A histidine, followed along its β-strand by two leucines and a tryptophan, marks the site studied here on an Ig-like domain-containing protein from Streptomyces. The binder is a helical miniprotein of 94 residues.

Target: MSGYLLAQRLEPSLTVEEVSVETAATVPACGGTADIVGVVRTDGHAGTLAYHWLRSDGTTSGTLLETVTRGQRETRLHLLWTFRGRGRHEARAELRIDSPSGVSPAAVEFTYTCP

Starting binder: GLDLAELLAARFSPAAKAILLEFLRRLSRGEPDDNIAQFLFNQAKNNPEVRRALRRYLRRLARRSPRARRIFREALRFFRRFRRARRAWLRRQQ

Folding the sequences together gives this model.
């Protein structure tokens, strides 16, 4: 094992303490973009959050990364989700933290309406 | 292709080039447009230099790629939305 890998083992690991999800705005208009915010509390260690969003339409955001610096205890993760088409739909966005592991997911629900 | 050659010749920082290379990789492997726009937004949201580099490169690519044009437009919508949310958040911190 290289010295770089050994040094990584000795460094304190970033820990996620709490996750919640909220919307920044009400129901978006036709063609509008929802700003969905994951609020992640951490323990003050530096590291990288790996995460993804699950959308109620069956799609995902793909893998996203966010750097947390030493001393930072709160990180805001944004999903900008553009809605298209007519109709009324119940929408749900779920945030999953892929790394560090063992973090329970969080979600928010809202209604999209385009007559 | 020519998109890669143009990127390598451009006068961007190494960090901006790395992000644009990853953009080209995601584009070539068929990731959905909204996912690529989300990736670009996340990389640029707190880095003005990266934002400027992305804007310059993507504007040129958008002239010859309808798909790149859609992704660029979507990422710009994300940035506008993000700035509104950030201003509201900063007011609450006062």
């Amino acid at each position: 094992m290289s010295g770089y890998l050994l040094a990584q083992r000795l460094e304190p690991s970033l820990t996620v303490e709490e996750v919640s999800v909220e919307t920044a705005a009400t129901v978006p208009a036709c063609g509008g973009t929802a700003d969905i915010v994951g609020v992640v509390r951490t323990d003050g260690h530096a590291g990288t959050l790996a995460y993804h969003w699950l959308r109620s339409d069956g799609t995902t955001s793909g893998t996203l990364l966010e750097t947390v610096t030493r001393g930072q205890r709160e990180t805001r993760l944004h999903l900008l989700w553009t809605f298209r088409g007519r109709g009324r739909h119940e929408a749900r966005a779920e945030l999953r933290i892929d790394s560090p592991s063992g973090v329970s997911p969080a979600a928010v629900e809202f209604t999209y309406t385009c007559p | 292709g020519l998109d890669l050659a143009e990127l390598l010749a451009a006068r961007f920082s190494p960090a901006a080039k790395a992000i644009l290379l990853e953009f080209l990789r995601r584009l070539s492997r068929g990731e959905p447009d909204d996912n690529i726009a989300q990736f670009l937004f996340n990389q640029a949201k707190n880095n003005p230099e990266v934002r400027r580099a992305l804007r310059r490169y993507l504007r040129r690519l958008a002239r010859r790629s309808p798909r790149a044009r859609r992704i660029f437009r979507e990422a710009l919508r994300f940035f506008r939305r993000f700035r509104r949310a950030r201003r509201a958040w900063l007011r609450r911190q006062q």

Every structure and effect described here comes from a computed model of the interface, not from measurement. Each mutant is built on, and compared with, the baseline, meaning the best design so far. Replacements always refer to the binder.

## Mutant 1: R81W, F82K

In binder helix 5, Arg81 hydrogen-bonds to the target's Thr33 backbone and rests against Thr33, Asp35 and Leu80, while Phe82 lies on target His78. The mutant is a much poorer predicted binder. It cannot be placed reliably, perhaps because it gives up a flexible donor and an aromatic contact together.

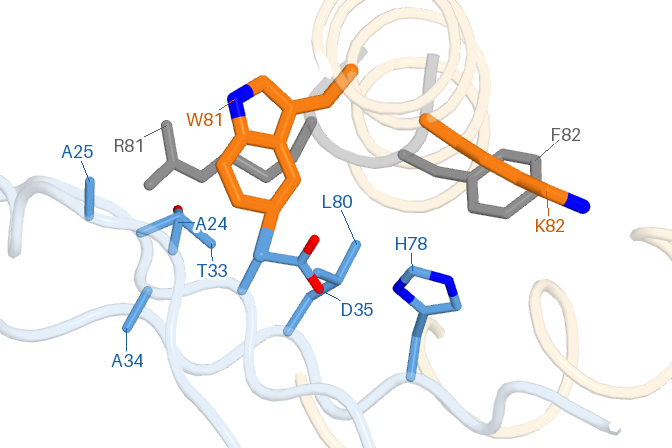
R81W and F82K near target Thr33, Asp35, His78 and Leu80, with old side chains gray, new ones orange and target residues blue. Dashes in these pictures mark polar contacts in a single prediction; the text goes by what most predictions agree on, which may be fewer bonds.

## Mutant 2: Q38D

Gln38, in binder helix 3, bonds to the backbone of target His78 and Leu80 and touches Leu64 and Leu79. Aspartate gives a far poorer predicted binder, with no dependable pose. A carboxylate cannot donate hydrogen bonds, and its charge is probably unwelcome beside backbone carbonyls and leucines.

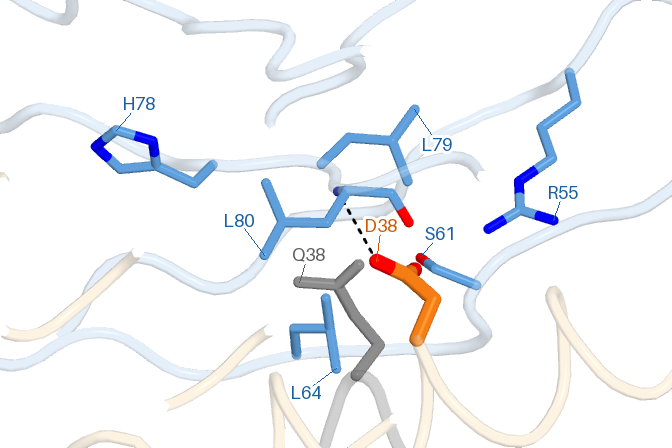
Q38D beside target Leu64, His78, Leu79 and Leu80.

## Mutant 3: R26M, N35G, N42V

Binder Arg26, in helix 2, grazes target Thr63. In helix 3, Asn35 bonds to the target's Thr60 backbone and touches Ser61, and Asn42 bonds to target Tyr51. The result is a much poorer predicted binder whose position is uncertain. All three side chains lose their hydrogen-bonding groups, and glycine may also loosen the helix.

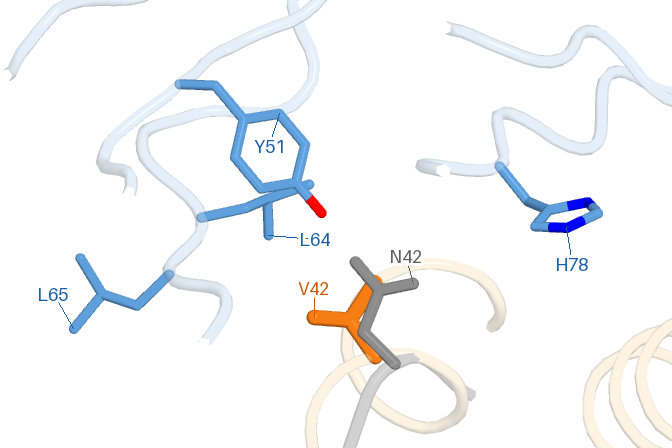
N42V near target Tyr51, Leu64 and Leu65.

## Mutant 4: E74Y, A85K, W89D

Along binder helix 5, Glu74 hydrogen-bonds to target Thr82, Ala85 skims target Ala24 and Asp35, and Trp89 brushes target Arg76. This combination is a far poorer predicted binder. No trustworthy pose emerges, so losing the Thr82 bond is only one candidate explanation.

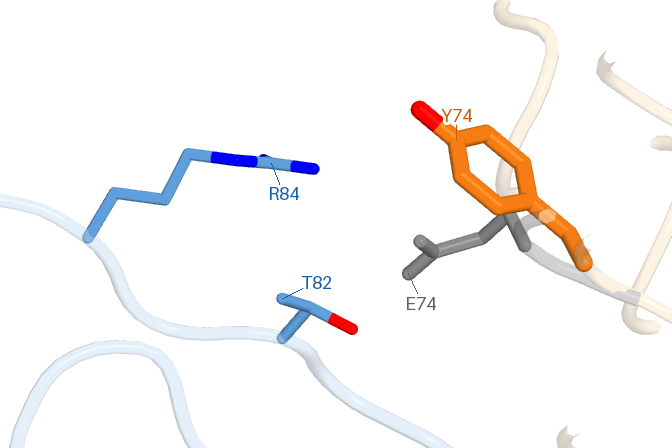
E74Y beside target Thr82 and Arg84.

## Mutant 5: N35K, A85V

These replacements alter binder Asn35, which meets the target loop at Thr60 and Ser61, and the lightly engaged Ala85. Again the mutant is a much poorer predicted binder, without a settled pose. Lysine may be repelled by nearby target Arg55, although valine's low helix propensity could also matter.

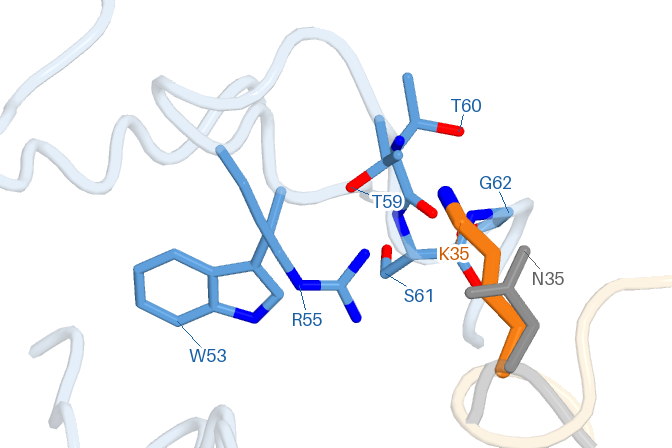
N35K laid onto the baseline pose, near target Arg55, Thr60 and Ser61.

## Mutant 6: F41L, R81W, F82N

Binder Phe41, in helix 3, covers target His78 and Leu80. Arg81 reaches the target's Thr33 backbone, and Phe82 also lies on His78. Replacing all three yields a poorer predicted binder. Its placement is unreliable, plausibly because both rings around His78 disappear along with the arginine.

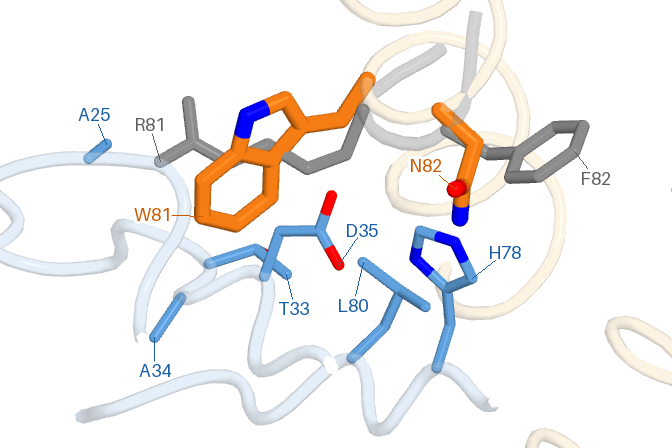
R81W and F82N laid onto the baseline pose, near target Thr33, His78 and Leu80.

## Mutant 7: N42S, W89Q

Binder Asn42 bonds to target Tyr51, while Trp89 only skirts target Arg76. The mutant is a better predicted binder and becomes the baseline. Ser42 lightly touches target Tyr51, Leu64 and Glu66, and Gln89 has no lasting partner. Binder Phe39 now rests on target Leu64, and Gln43 bonds to the target's Leu65 backbone. The small serine may let helix 3 settle closer, though neither replacement is tested alone.

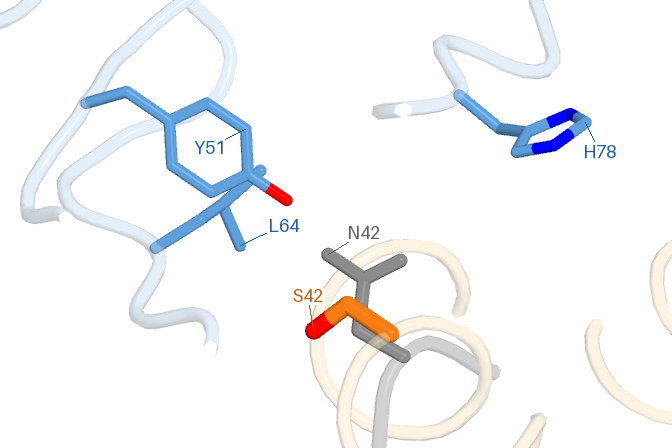
N42S near target Tyr51, Leu64 and His78.

## Mutant 8: A15E, N46E

Binder Ala15, in helix 2, has no regular target contact, and loop residue Asn46 just reaches target Glu66. The two glutamates make a poorer predicted binder. Neither engages the target, and repulsion between Glu46 and Glu66 is a possible cause.

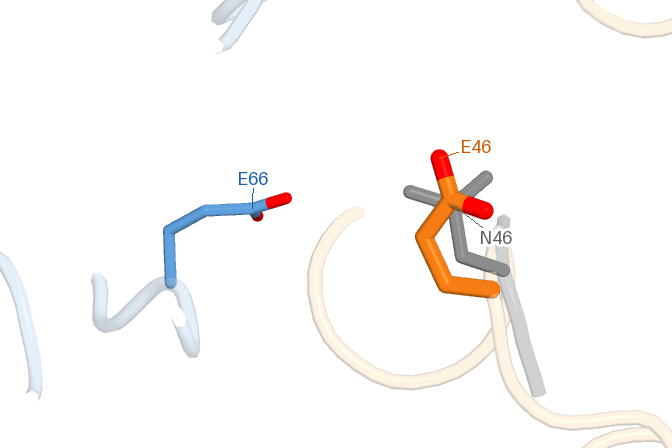
N46E beside target Glu66.

## Mutant 9: F39W, F41L, Q89V

Binder Phe39 lies on target Leu64 and Phe41 on target His78 and Leu80, while Gln89 is free. A far poorer predicted binder results. None of the new side chains holds a contact, and the binder shifts. Its Asp34 reaches the target strand from Leu80 to Thr82, but backbone bonds to target Thr63 and Leu65 are lost. The two phenylalanines probably help seat helix 3.

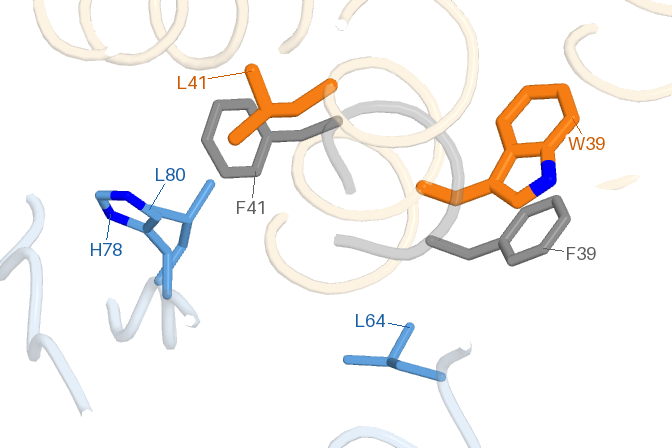
F41L and F39W near target Leu64, His78 and Leu80.

## Mutant 10: F78V, R81H, F82N

Binder Phe78 touches target Thr33 and Leu80, Arg81 bonds to the Thr33 backbone and meets Leu80, and Phe82 lies on target His78. The mutant is a poorer predicted binder. Val78 keeps only Leu80, His81 loses the backbone bond, and Asn82 touches and hydrogen-bonds to His78. Binder Asp34 gains target Trp81 and Thr82, but Phe41 leaves Leu80. The smaller side chains seem to cover this face less well.

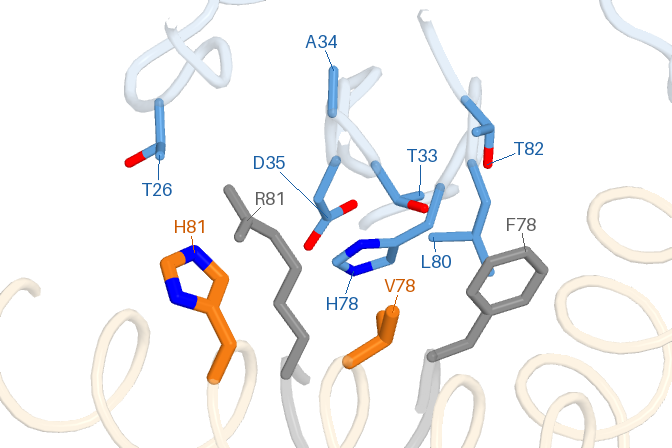
F78V and R81H near target Thr33, Asp35 and Leu80.

## Mutant 11: R26K, E74R, R81Y

In the baseline, binder Arg26 and Arg81 bond to the backbone of target Thr63 and Thr33, respectively, and Glu74 bonds to target Thr82. Together the replacements give a poorer predicted binder. Lys26 barely reaches Thr63, Arg74 finds no steady partner, and Tyr81 leans on target Thr33 and Asp35. Packing apparently fails to repay the lost hydrogen bonds.

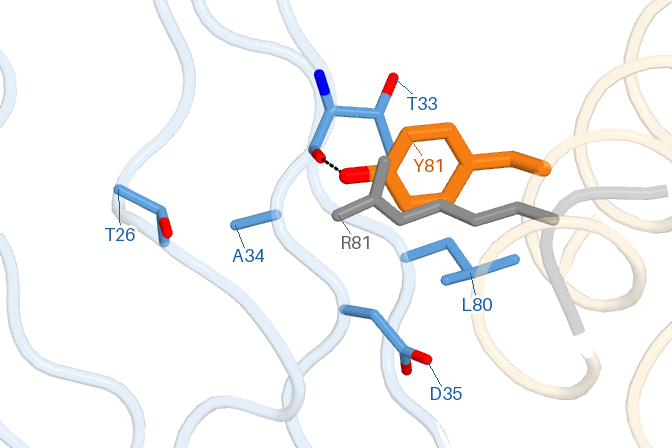
R81Y near target Thr33, Asp35 and Leu80.

## Mutant 12: D34E, N35L, F82Y

Binder Asp34, in helix 3, has no steady partner. Asn35 bonds to target Arg55 and the Thr60 backbone and touches Ser61, and Phe82 rests on target His78. This is a better predicted binder, and all three replacements carry forward.

Glu34 forms a salt bridge with target Arg55, lies against Trp81, and bonds to both the backbone and side chain of Thr82. Leu35 nestles against target Arg55, Thr59 and Thr60, while Tyr82 keeps His78. Binder Arg26 and Arg77 gain bonds to the target's Ser61 backbone and Thr33, respectively. Glutamate's extra reach is an attractive explanation, but the credit cannot be divided.

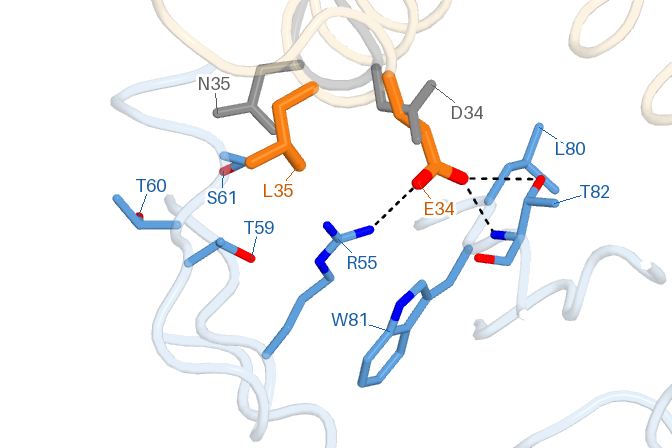
N35L and D34E near target Arg55, Thr60, Trp81 and Thr82.

## Mutant 13: E74D, F78Y

Binder Glu74 now only grazes target Thr82 and Arg84, and Phe78 sits on target Leu80. Although both replacements are conservative, the mutant is a much poorer predicted binder. Asp74 loses touch, Tyr78 keeps Leu80, and binder Arg77 loses its bond to Thr82. These modest changes do not fully explain so large a drop.

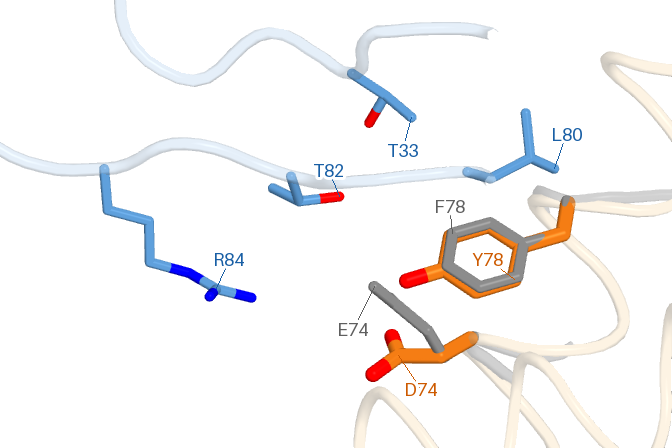
F78Y and E74D near target Thr33, Leu80 and Thr82.

## Mutant 14: L35H, K45F, R77S

Binder Leu35 lies against target Arg55, Thr59 and Thr60. Lys45, in helix 3, pairs with target Glu66, and Arg77, in helix 5, bonds to target Thr33 and Thr82. The outcome is a far poorer predicted binder. In a shifted pose, His35 bonds to the target's Thr60 backbone, Phe45 meets target His78, and Ser77 is unengaged. Binder Glu34 also loses its bonds to Thr82. New contacts from binder Arg81 and Tyr82 apparently cannot offset the lost polar anchors.

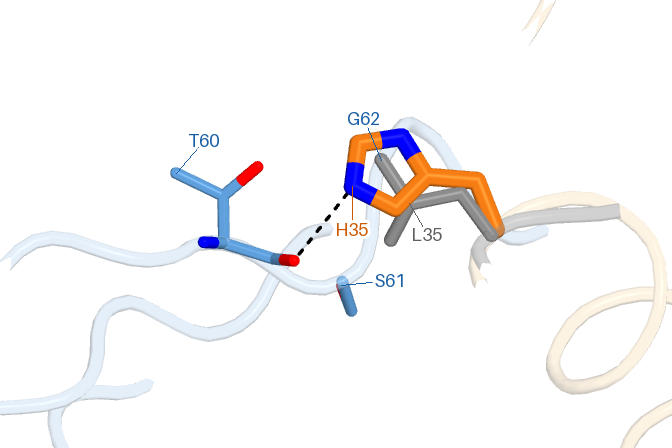
L35H near target Thr60, Ser61 and Gly62, with the baseline binder laid onto the new pose.

## Mutant 15: Q38N

Binder Gln38 bonds to the backbone of target His78 and Leu80 and touches Leu79. Shortening it by one carbon produces a better predicted binder, which becomes the baseline. Asn38 keeps the Leu80 backbone bond and rests against that residue, while binder Ser42 eases off target Leu64. The contacts alone do not explain the gain, though a shorter amide may fit with less strain. The similarly sized aspartate fares badly on the starting design, suggesting that the neutral amide matters.

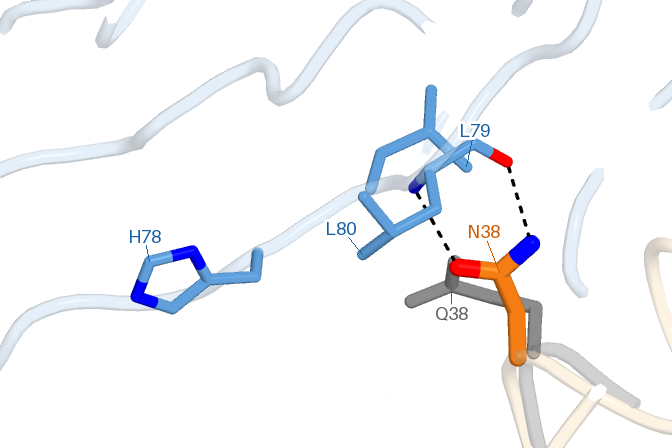
Q38N beside target His78, Leu79 and Leu80.

## Mutant 16: A85L

Binder Ala85 has no consistent target contact. With leucine, the mutant is about as good a predicted binder as the baseline, which is retained. Leu85 merely brushes target Asp35, suggesting that this position lies at the rim.

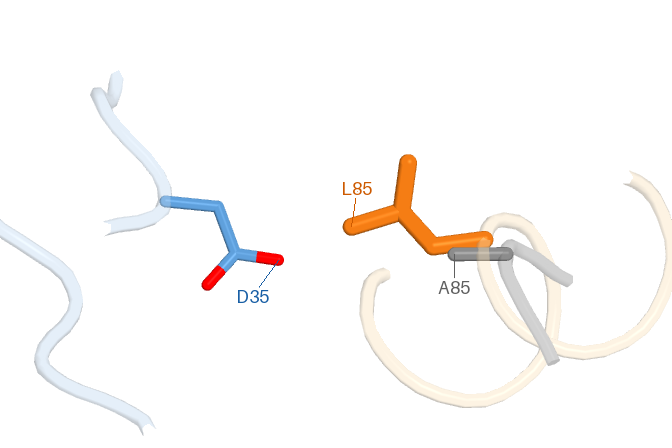
A85L beside target Asp35.

## What the target asks of a binder

The best design is mutant 15, a far better predicted binder than the start, with a confidently modelled interface. It carries D34E, N35L, Q38N, N42S, F82Y and W89Q.

Final binder: GLDLAELLAARFSPAAKAILLEFLRRLSRGEPDELIANFLFSQAKNNPEVRRALRRYLRRLARRSPRARRIFREALRFFRRYRRARRAQLRRQQ

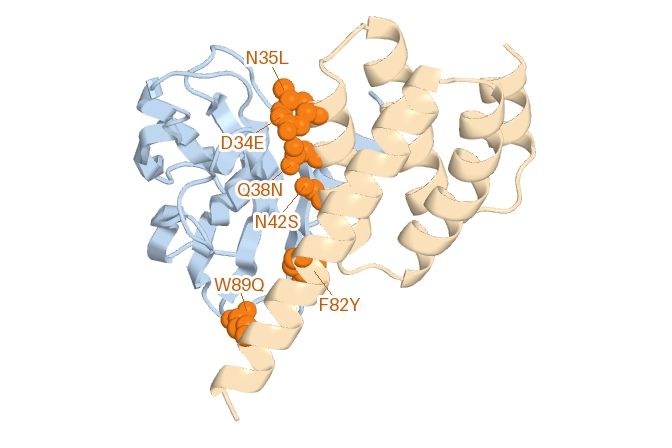
The final complex, with the target pale blue, the binder pale orange and side chains that differ from the start as orange spheres.

The predictions favor a short, neutral amide at binder position 38, bonded to the target's Leu80 backbone, and this is the one gain traced to a single replacement. Around it they favor aromatic rings, with binder Phe41, Phe78 and Tyr82 covering target His78 and Leu80, and Phe39 on target Leu64. Mutants combining several replacements support a glutamate at binder position 34 linking target Arg55 and Thr82, a leucine at 35 and a small serine at 42.

Polar side chains secure the edges. Binder Arg26 and Gln43 bond to the target backbone between Ser61 and Leu65, Lys45 and Asn46 engage target Glu66, and Arg77 and Arg81 hold target Thr33, with Arg77 also reaching Thr82.

The predictions disfavor aspartate at binder position 38. Less certainly, since these replacements come in groups, they disfavor an acid facing target Glu66, lysine or histidine at binder position 35, smaller substitutes for the aromatic rings, and the loss of the anchoring arginines.